Shaping a nanobody against an IS3 family transposase

An arginine stands out on this target, a long, positively charged side chain on a helix that also carries leucine and valine. The target is an IS3 family transposase from Enterobacteriaceae, possibly just one domain of it, and the binder is a 116-residue nanobody. All structures and binding effects here are computed, not measured.

Target sequence: MKRLNAPDPYQLVKQVILRIYHQHKGRYGYRRIRLACRNEGILLNGKTIRKLMKELGISSLIRRKKYRAYRGEQRRT

Starting nanobody: EVKLVESGGGLVQPGGSLRLSCAASGSISSFSIMGWYRQTPGKQRDLVADIARGGTTNYGDSVKGRFTISRDNTKNTVYLQMNSLKPEDTAVYYCYGFIQGRGLYWGQGTQVTVSS

Folding the sequences together gives this model.
Amino acid sequence: MKRLNAPDPYQLVKQVILRIYHQHKGRYGYRRIRLACRNEGILLNGKTIRKLMKELGISSLIRRKKYRAYRGEQRRT
Amino acid sequence: EVKLVESGGGLVQPGGSLRLSCAASGSISSFSIMGWYRQTPGKQRDLVADIARGGTTNYGDSVKGRFTISRDNTKNTVYLQMNSLKPEDTAVYYCYGFIQGRGLYWGQGTQVTVSS
């Protein structure tokens, strides 16, 4: 009866991620989810956050704007 | 070594209340998540409730509105206030804590019996 009675550690973290995602109306992508998790004491890298969000079937509802169209592009050094 | 010790279980009548406590020993930063699962004989373990360090809570559907989880991060202690108890709440209640990078820690469980 060893691991059959233990919850999956990722399931616990998935529930926190899901709560954060809905608290922010689905607007948060993995970078913001990661930061919010850190504030809850959950330290995961972005790859893991993206994996868990994919398993939950969630992604940011906000598409990234192209900032070049009207404001000019700031060249990266 | 990290140990989790539950207390507060017992026998209570339907409609009654009970307060569970779970204290962690060990000199670590606070658990990322602390909470409670319960085991009814012949059934799978159910999530009762958990709470993250910043206060985000999660409740099992069958206990929402009746149970309240809280934590004291300075004492590494989690509490479960159980109100409006029903016979189906009868179970062994297991405290658990999640430490990022180390995994899950479990208490030995405390019996809660709701019987008329």

Numbering runs sequentially along each chain, not by an antibody scheme. Each trial alters the parent sequence, meaning the best design so far. The first parent sequence is the starting nanobody, which cannot be placed on the target with confidence.

Q: Trial 1 makes A52K+L104I, in the binder's CDR2 and CDR3. How does it fare?

A: It ranks worse. One change adds a long, positive side chain and the other moves a hydrophobic branch closer to the backbone. Neither design has a reliable pose, so contacts cannot explain the result.

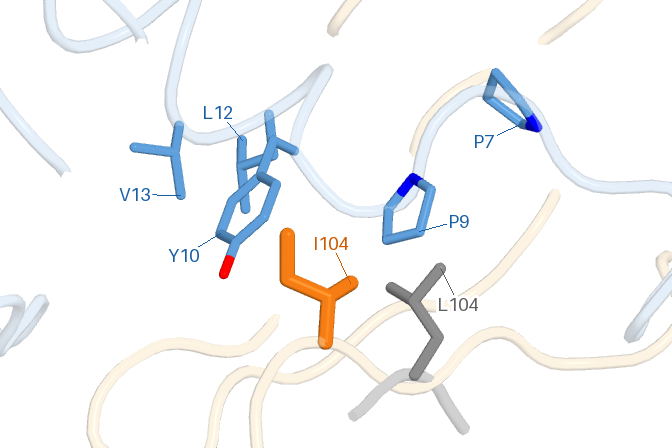
L104I near target P7, P9 and L12, with the old side chain in gray, the new one in orange and target residues in blue. Each close-up shows one of several predicted models, with close polar atoms joined by dashes; the description keeps to bonds found in a majority of the models.

Q: What comes of G54D+F98Y in trial 2?

A: The pair is expected to reduce affinity. CDR2 trades a flexible glycine for an acid, and an aromatic ring in CDR3 gains a hydroxyl. The placement stays uncertain, and neither change can be judged alone.

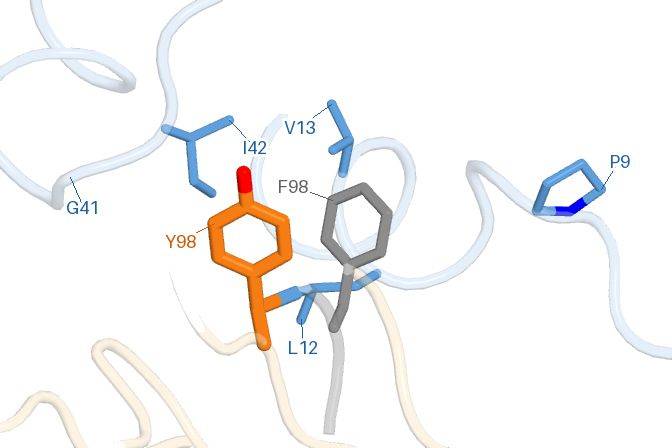
F98Y with target L12, V13 and I42.

Q: Trial 3 tries Y59F+L104N. What happens?

A: This also ranks worse. CDR2 loses a hydroxyl and CDR3 swaps a leucine for a polar amide, again without a dependable interface to interpret.

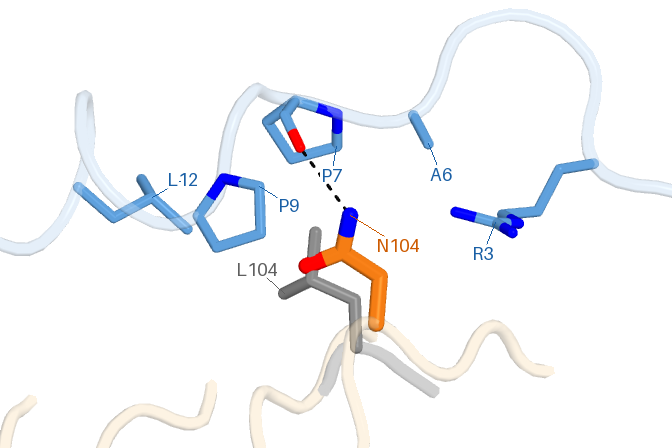
L104N with target A6, P7, P9 and L12.

Q: How does trial 4, R53F+Q100K, compare with the parent sequence?

A: It ranks worse. A positive charge leaves CDR2 in favor of a ring, and another appears in CDR3. No convincing complex emerges, so the cause is unknown.

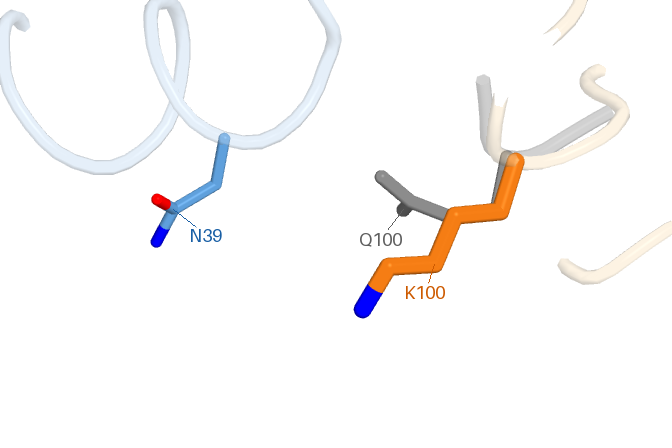
Q100K near target N39, with the old binder laid onto the new pose.

Q: And A52L+Q100N, in trial 5?

A: It ranks better and becomes the parent sequence. Where there was no trustworthy pose, binder L52 now rests against target V16, R19 and E40, and binder N100 against target I42. Leucine plausibly reaches nonpolar surface that alanine cannot, though the two changes share the credit.

In this pose, binder D50 forms a salt bridge with target R19, while binder S32, R53 and G54 hydrogen bond to the target loop around E40.

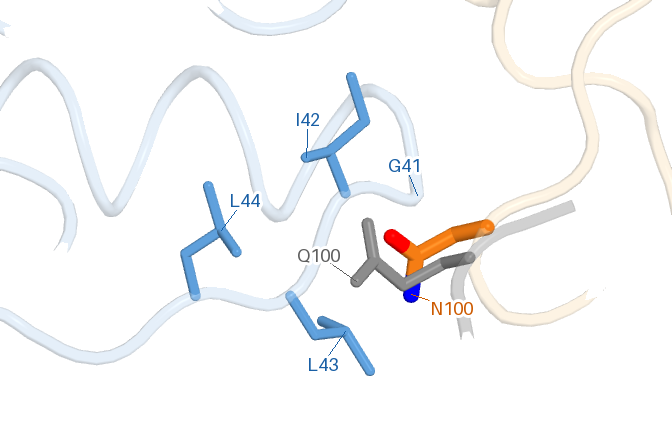
Q100N with target G41, I42, L43 and L44.

Q: Trial 6 applies S32I+L52H. What is the effect?

A: It ranks far worse, and the pose becomes unreliable. Binder S32, in CDR1, hydrogen bonds to the backbone of target E40 and G41, and isoleucine has no hydroxyl to offer there. Histidine is also a more polar neighbor than leucine for target V16. Either could be responsible.

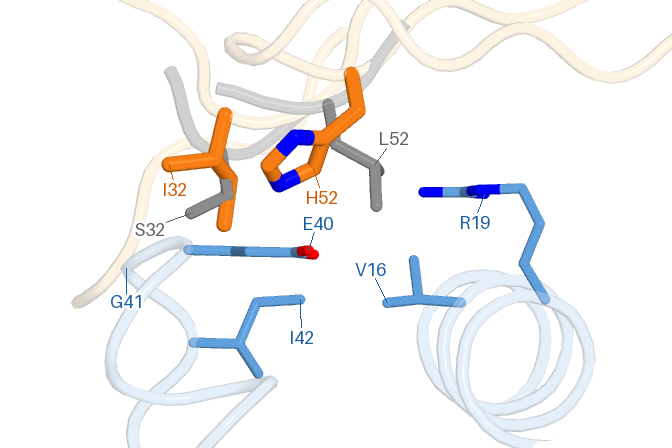
S32I and L52H with target V16, R19, E40, G41 and I42.

Q: Where does T57F+L104Y land in trial 7?

A: It ranks worse than the parent sequence, with no secure placement. Binder T57, in CDR2, has no consistent contact to lose, whereas binder L104 lies against target D8 and L12. A tyrosine may fit that spot poorly, but the new phenylalanine could also matter.

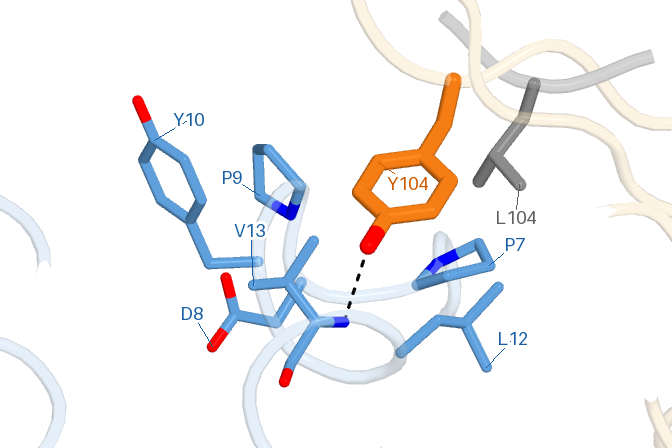
L104Y with target D8, P9 and L12.

Q: What about N58R+L104F in trial 8?

A: Affinity is expected to fall, and the pose is again in doubt. Binder N58, in CDR2, touches target R19, so an arginine there may bring like charges together. Phenylalanine also replaces the leucine beside target D8 and L12, which leaves the cause unresolved.

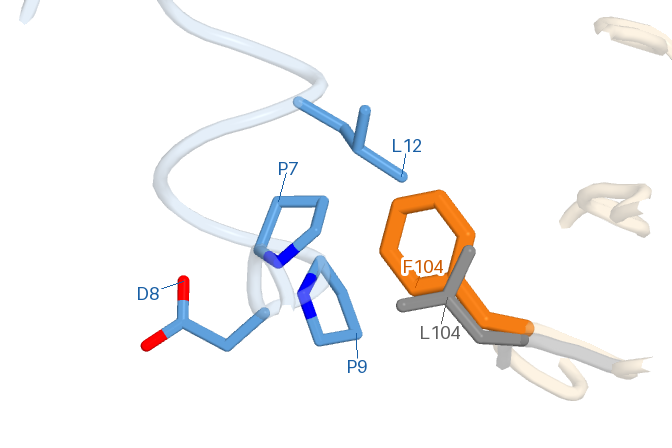
L104F with target D8 and L12, the variant laid onto the earlier design's pose.

Q: Trial 9 combines S32Q+N100D. How does it rank?

A: Worse, and without a clear binding mode. Glutamine may be too long to reproduce the bonds from binder S32 to the backbone of target E40 and G41. Aspartate keeps the shape of binder N100 but puts a charge beside the nonpolar target I42.

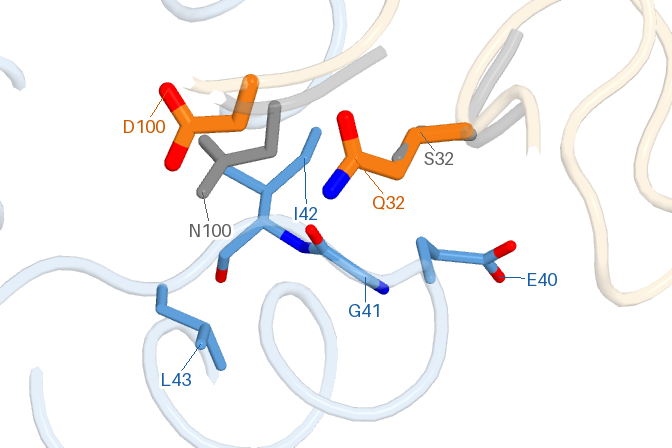
N100D and S32Q with target E40, G41, I42 and L43, the variant laid onto the earlier design's pose.

Q: What does D50E+R53P do in trial 10, with both changes in CDR2?

A: It is expected to reduce affinity sharply, and confidence in the pose goes. Glutamate keeps the charge of binder D50 but lengthens its reach, perhaps upsetting the salt bridge with target R19. Binder R53 bonds to target E40 through its backbone, and proline both lacks a backbone NH and constrains the loop.

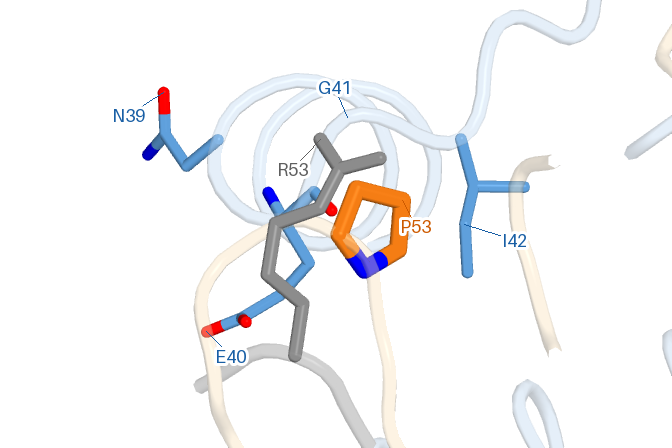
R53P with target N39, E40, G41 and I42.

Q: How does L52V+N100D do in trial 11?

A: The variant ranks worse and has no dependable pose. Valine is shorter than leucine and may not span target V16, R19 and E40. Aspartate again sits at the position that meets target I42, so the loss cannot be assigned to valine alone.

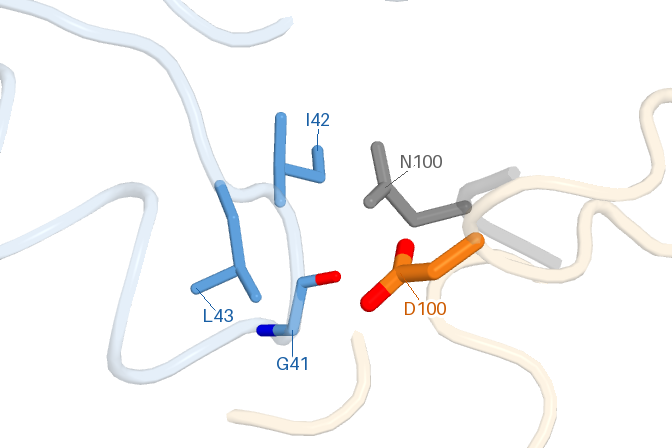
N100D with target G41, I42 and L43, the variant laid onto the earlier design's pose.

Q: Trial 12 brings in I33Y+N58Q. What follows?

A: It ranks worse, with its position on the target uncertain. Binder I33, in CDR1, makes a hydrophobic contact with target V16, where tyrosine might be too bulky. Glutamine meanwhile lengthens the amide beside target R19.

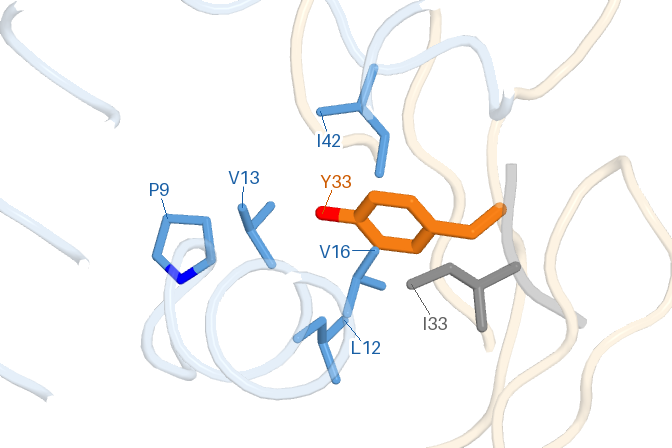
I33Y with target L12, V13, V16 and I42.

Q: What is the result of S32L+N100Q in trial 13?

A: It ranks far worse, and the complex is no longer convincing. Leucine removes the serine hydroxyl near target E40 and G41, while glutamine restores the longer starting residue near target I42. Both sides of that contact may favor short polar residues, but the trial does not separate them.

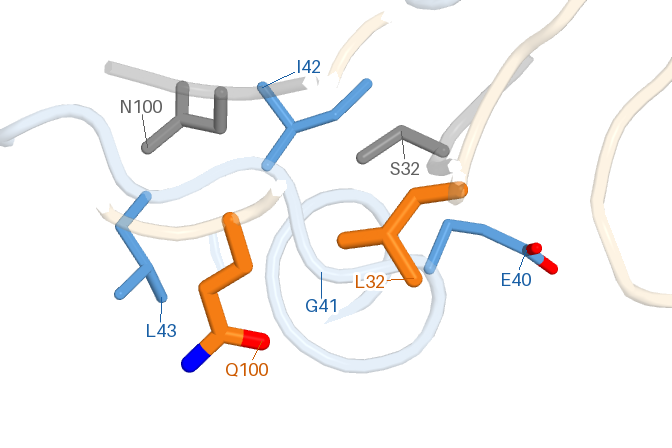
S32L and N100Q with target E40, G41, I42 and L43.

Q: In trial 14, what does S32G+R53K yield?

A: A design that ranks worse and cannot be confidently placed. Glycine removes the side chain that meets target E40, G41 and I42. Lysine keeps the positive charge beside target E40, so retaining that charge is not enough here.

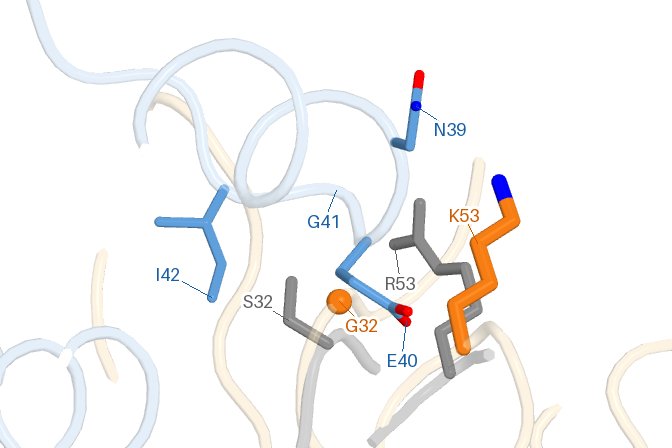
R53K and S32G with target N39, E40, G41 and I42.

Q: Trial 15 makes L52Y+G54K, both in CDR2. How does it compare?

A: It ranks far better and is the new parent sequence. Binder Y52 gives up leucine's contact with target V16, but hydrogen bonds to target R19 and lies against E40 and I42. A ring with a polar tip seems well suited to this mixed surface. Binder K54 bonds to the backbone of target N39 and touches E40, replacing glycine's backbone bond to E40. The gain belongs to the pair.

The wider interface shifts too. Binder T56 gains a hydrogen bond to target E40, and framework residues R45 and L47 reach target P7 and Q15, respectively. Binder S32 loses its bonds to the target backbone, and binder I33 leaves target V16.

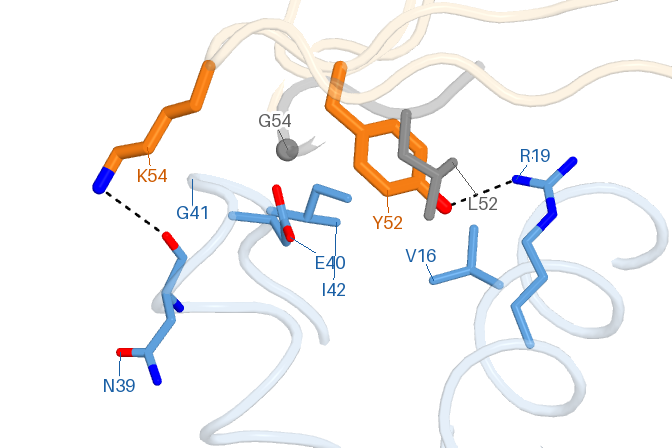
L52Y and G54K with target V16, R19, N39, E40 and I42.

Q: What happens with N58R+N100I in trial 16?

A: A large drop in affinity is predicted, and the pose turns unreliable. In the parent sequence, binder N100 hydrogen bonds to the backbone of target G41 and L43 while touching I42 and L43. Isoleucine could supply packing but no side-chain hydrogen bonds. Arginine at binder position 58 may also repel target R19.

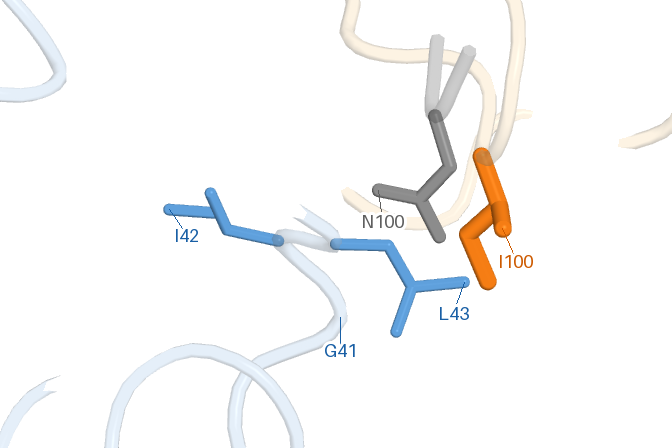
N100I with target G41, I42 and L43.

Q: Trial 17 tests R53A+N100D. Where does it stand?

A: It ranks worse, although it keeps a pose. Binder R53 bonds to the backbone of target G41, whereas A53 only grazes E40 and G41. Binder D100 retains the packing on target I42 and L43 and the bond to L43, but loses the bond to G41, plausibly because a carboxylate cannot donate as an amide can. Binder L47 also leaves target Q15.

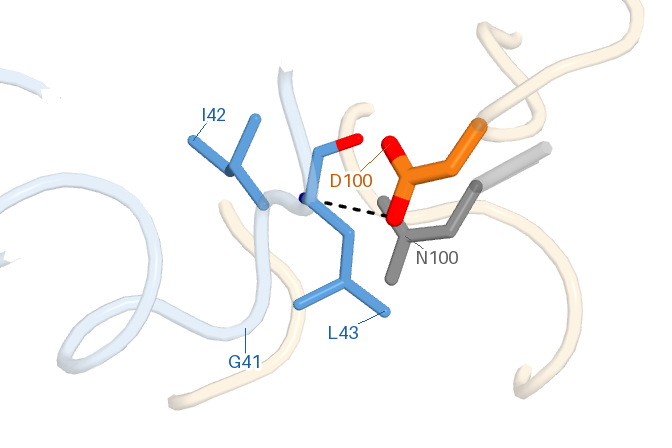
N100D with target G41, I42 and L43.

Q: How does K54G+F98Y turn out in trial 18?

A: It is expected to enhance affinity and becomes the parent sequence. Binder G54 exchanges lysine's contacts with target N39 and E40 for a backbone-to-backbone bond with E40. Binder Y98 lies on target L12 and V13, where phenylalanine touched L12 and L44. Binder Y52 picks up target V16 and binder L104 regains target L12, while the contact of binder L47 with target Q15 goes.

Lysine at binder position 54 thus proves dispensable. F98Y was also part of the lower-ranked trial 2, so its value may depend on the residues around it.

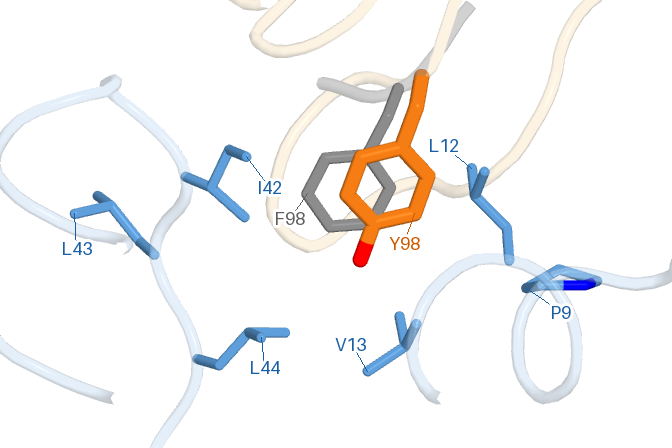
F98Y with target L12, V13 and L44.

Q: What does S32M+Y52A do in trial 19?

A: It ranks far worse, with no credible pose. Alanine cannot replace the contacts of binder Y52 with target V16, E40 and I42, or its hydrogen bond to R19. That is a likely cause, although methionine may also crowd the spot where binder S32 meets target I42.

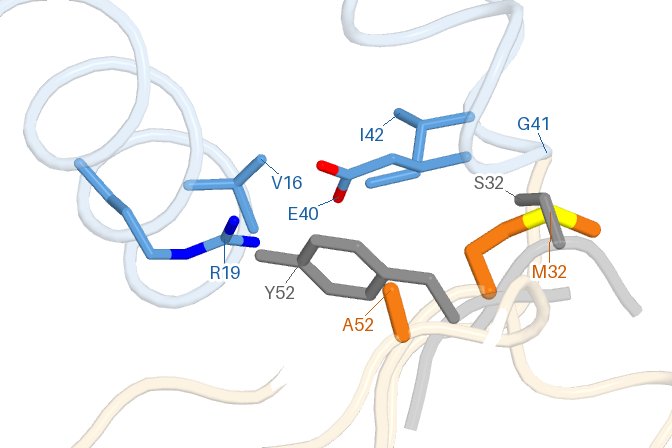
Y52A and S32M with target V16, R19, E40 and I42.

The best design overall comes from trial 18 and differs from the start by A52Y+F98Y+Q100N. It ranks far better than the starting nanobody, and its predicted interface is moderately confident.

Final nanobody: EVKLVESGGGLVQPGGSLRLSCAASGSISSFSIMGWYRQTPGKQRDLVADIYRGGTTNYGDSVKGRFTISRDNTKNTVYLQMNSLKPEDTAVYYCYGYINGRGLYWGQGTQVTVSS

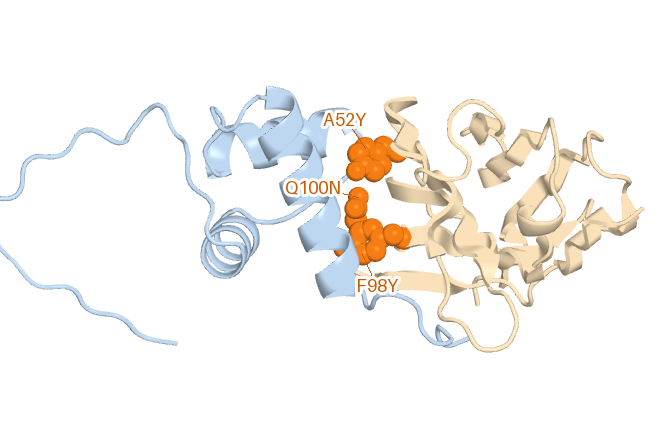
The whole final complex, with the target in pale blue, the binder in pale orange and the side chains that differ from the start as orange spheres.

What, then, does this target want? Around target R19, the predictions favor an acid and a large side chain that can both pack and hydrogen bond. Binder D50 supplies the salt bridge, N58 lies alongside, and Y52 bonds to the arginine while covering target V16, E40 and I42.

Along the target loop from E40 to L43, they favor hydrogen bonds to exposed backbone. Binder R53 and G54 pair with target E40 through their main chain, binder T56 adds a bond to the same residue, and the short amide of binder N100 reaches target G41 and L43. Binder S32 and I33 sit against target I42.

The nonpolar patch around target L12 suits aromatic and aliphatic side chains, here binder I33, Y96, Y98 and L104. Framework residues Y37, R45 and W106 extend the contact toward the target's N-terminus, at M1, A6 and P7.

The predictions disfavor replacing binder S32 or L104, shrinking position 52, putting proline at 53 or arginine at 58, and exchanging N100 for an acidic, longer or hydrophobic residue. Every change was tried with a partner, so these cautions are inferences from pairs.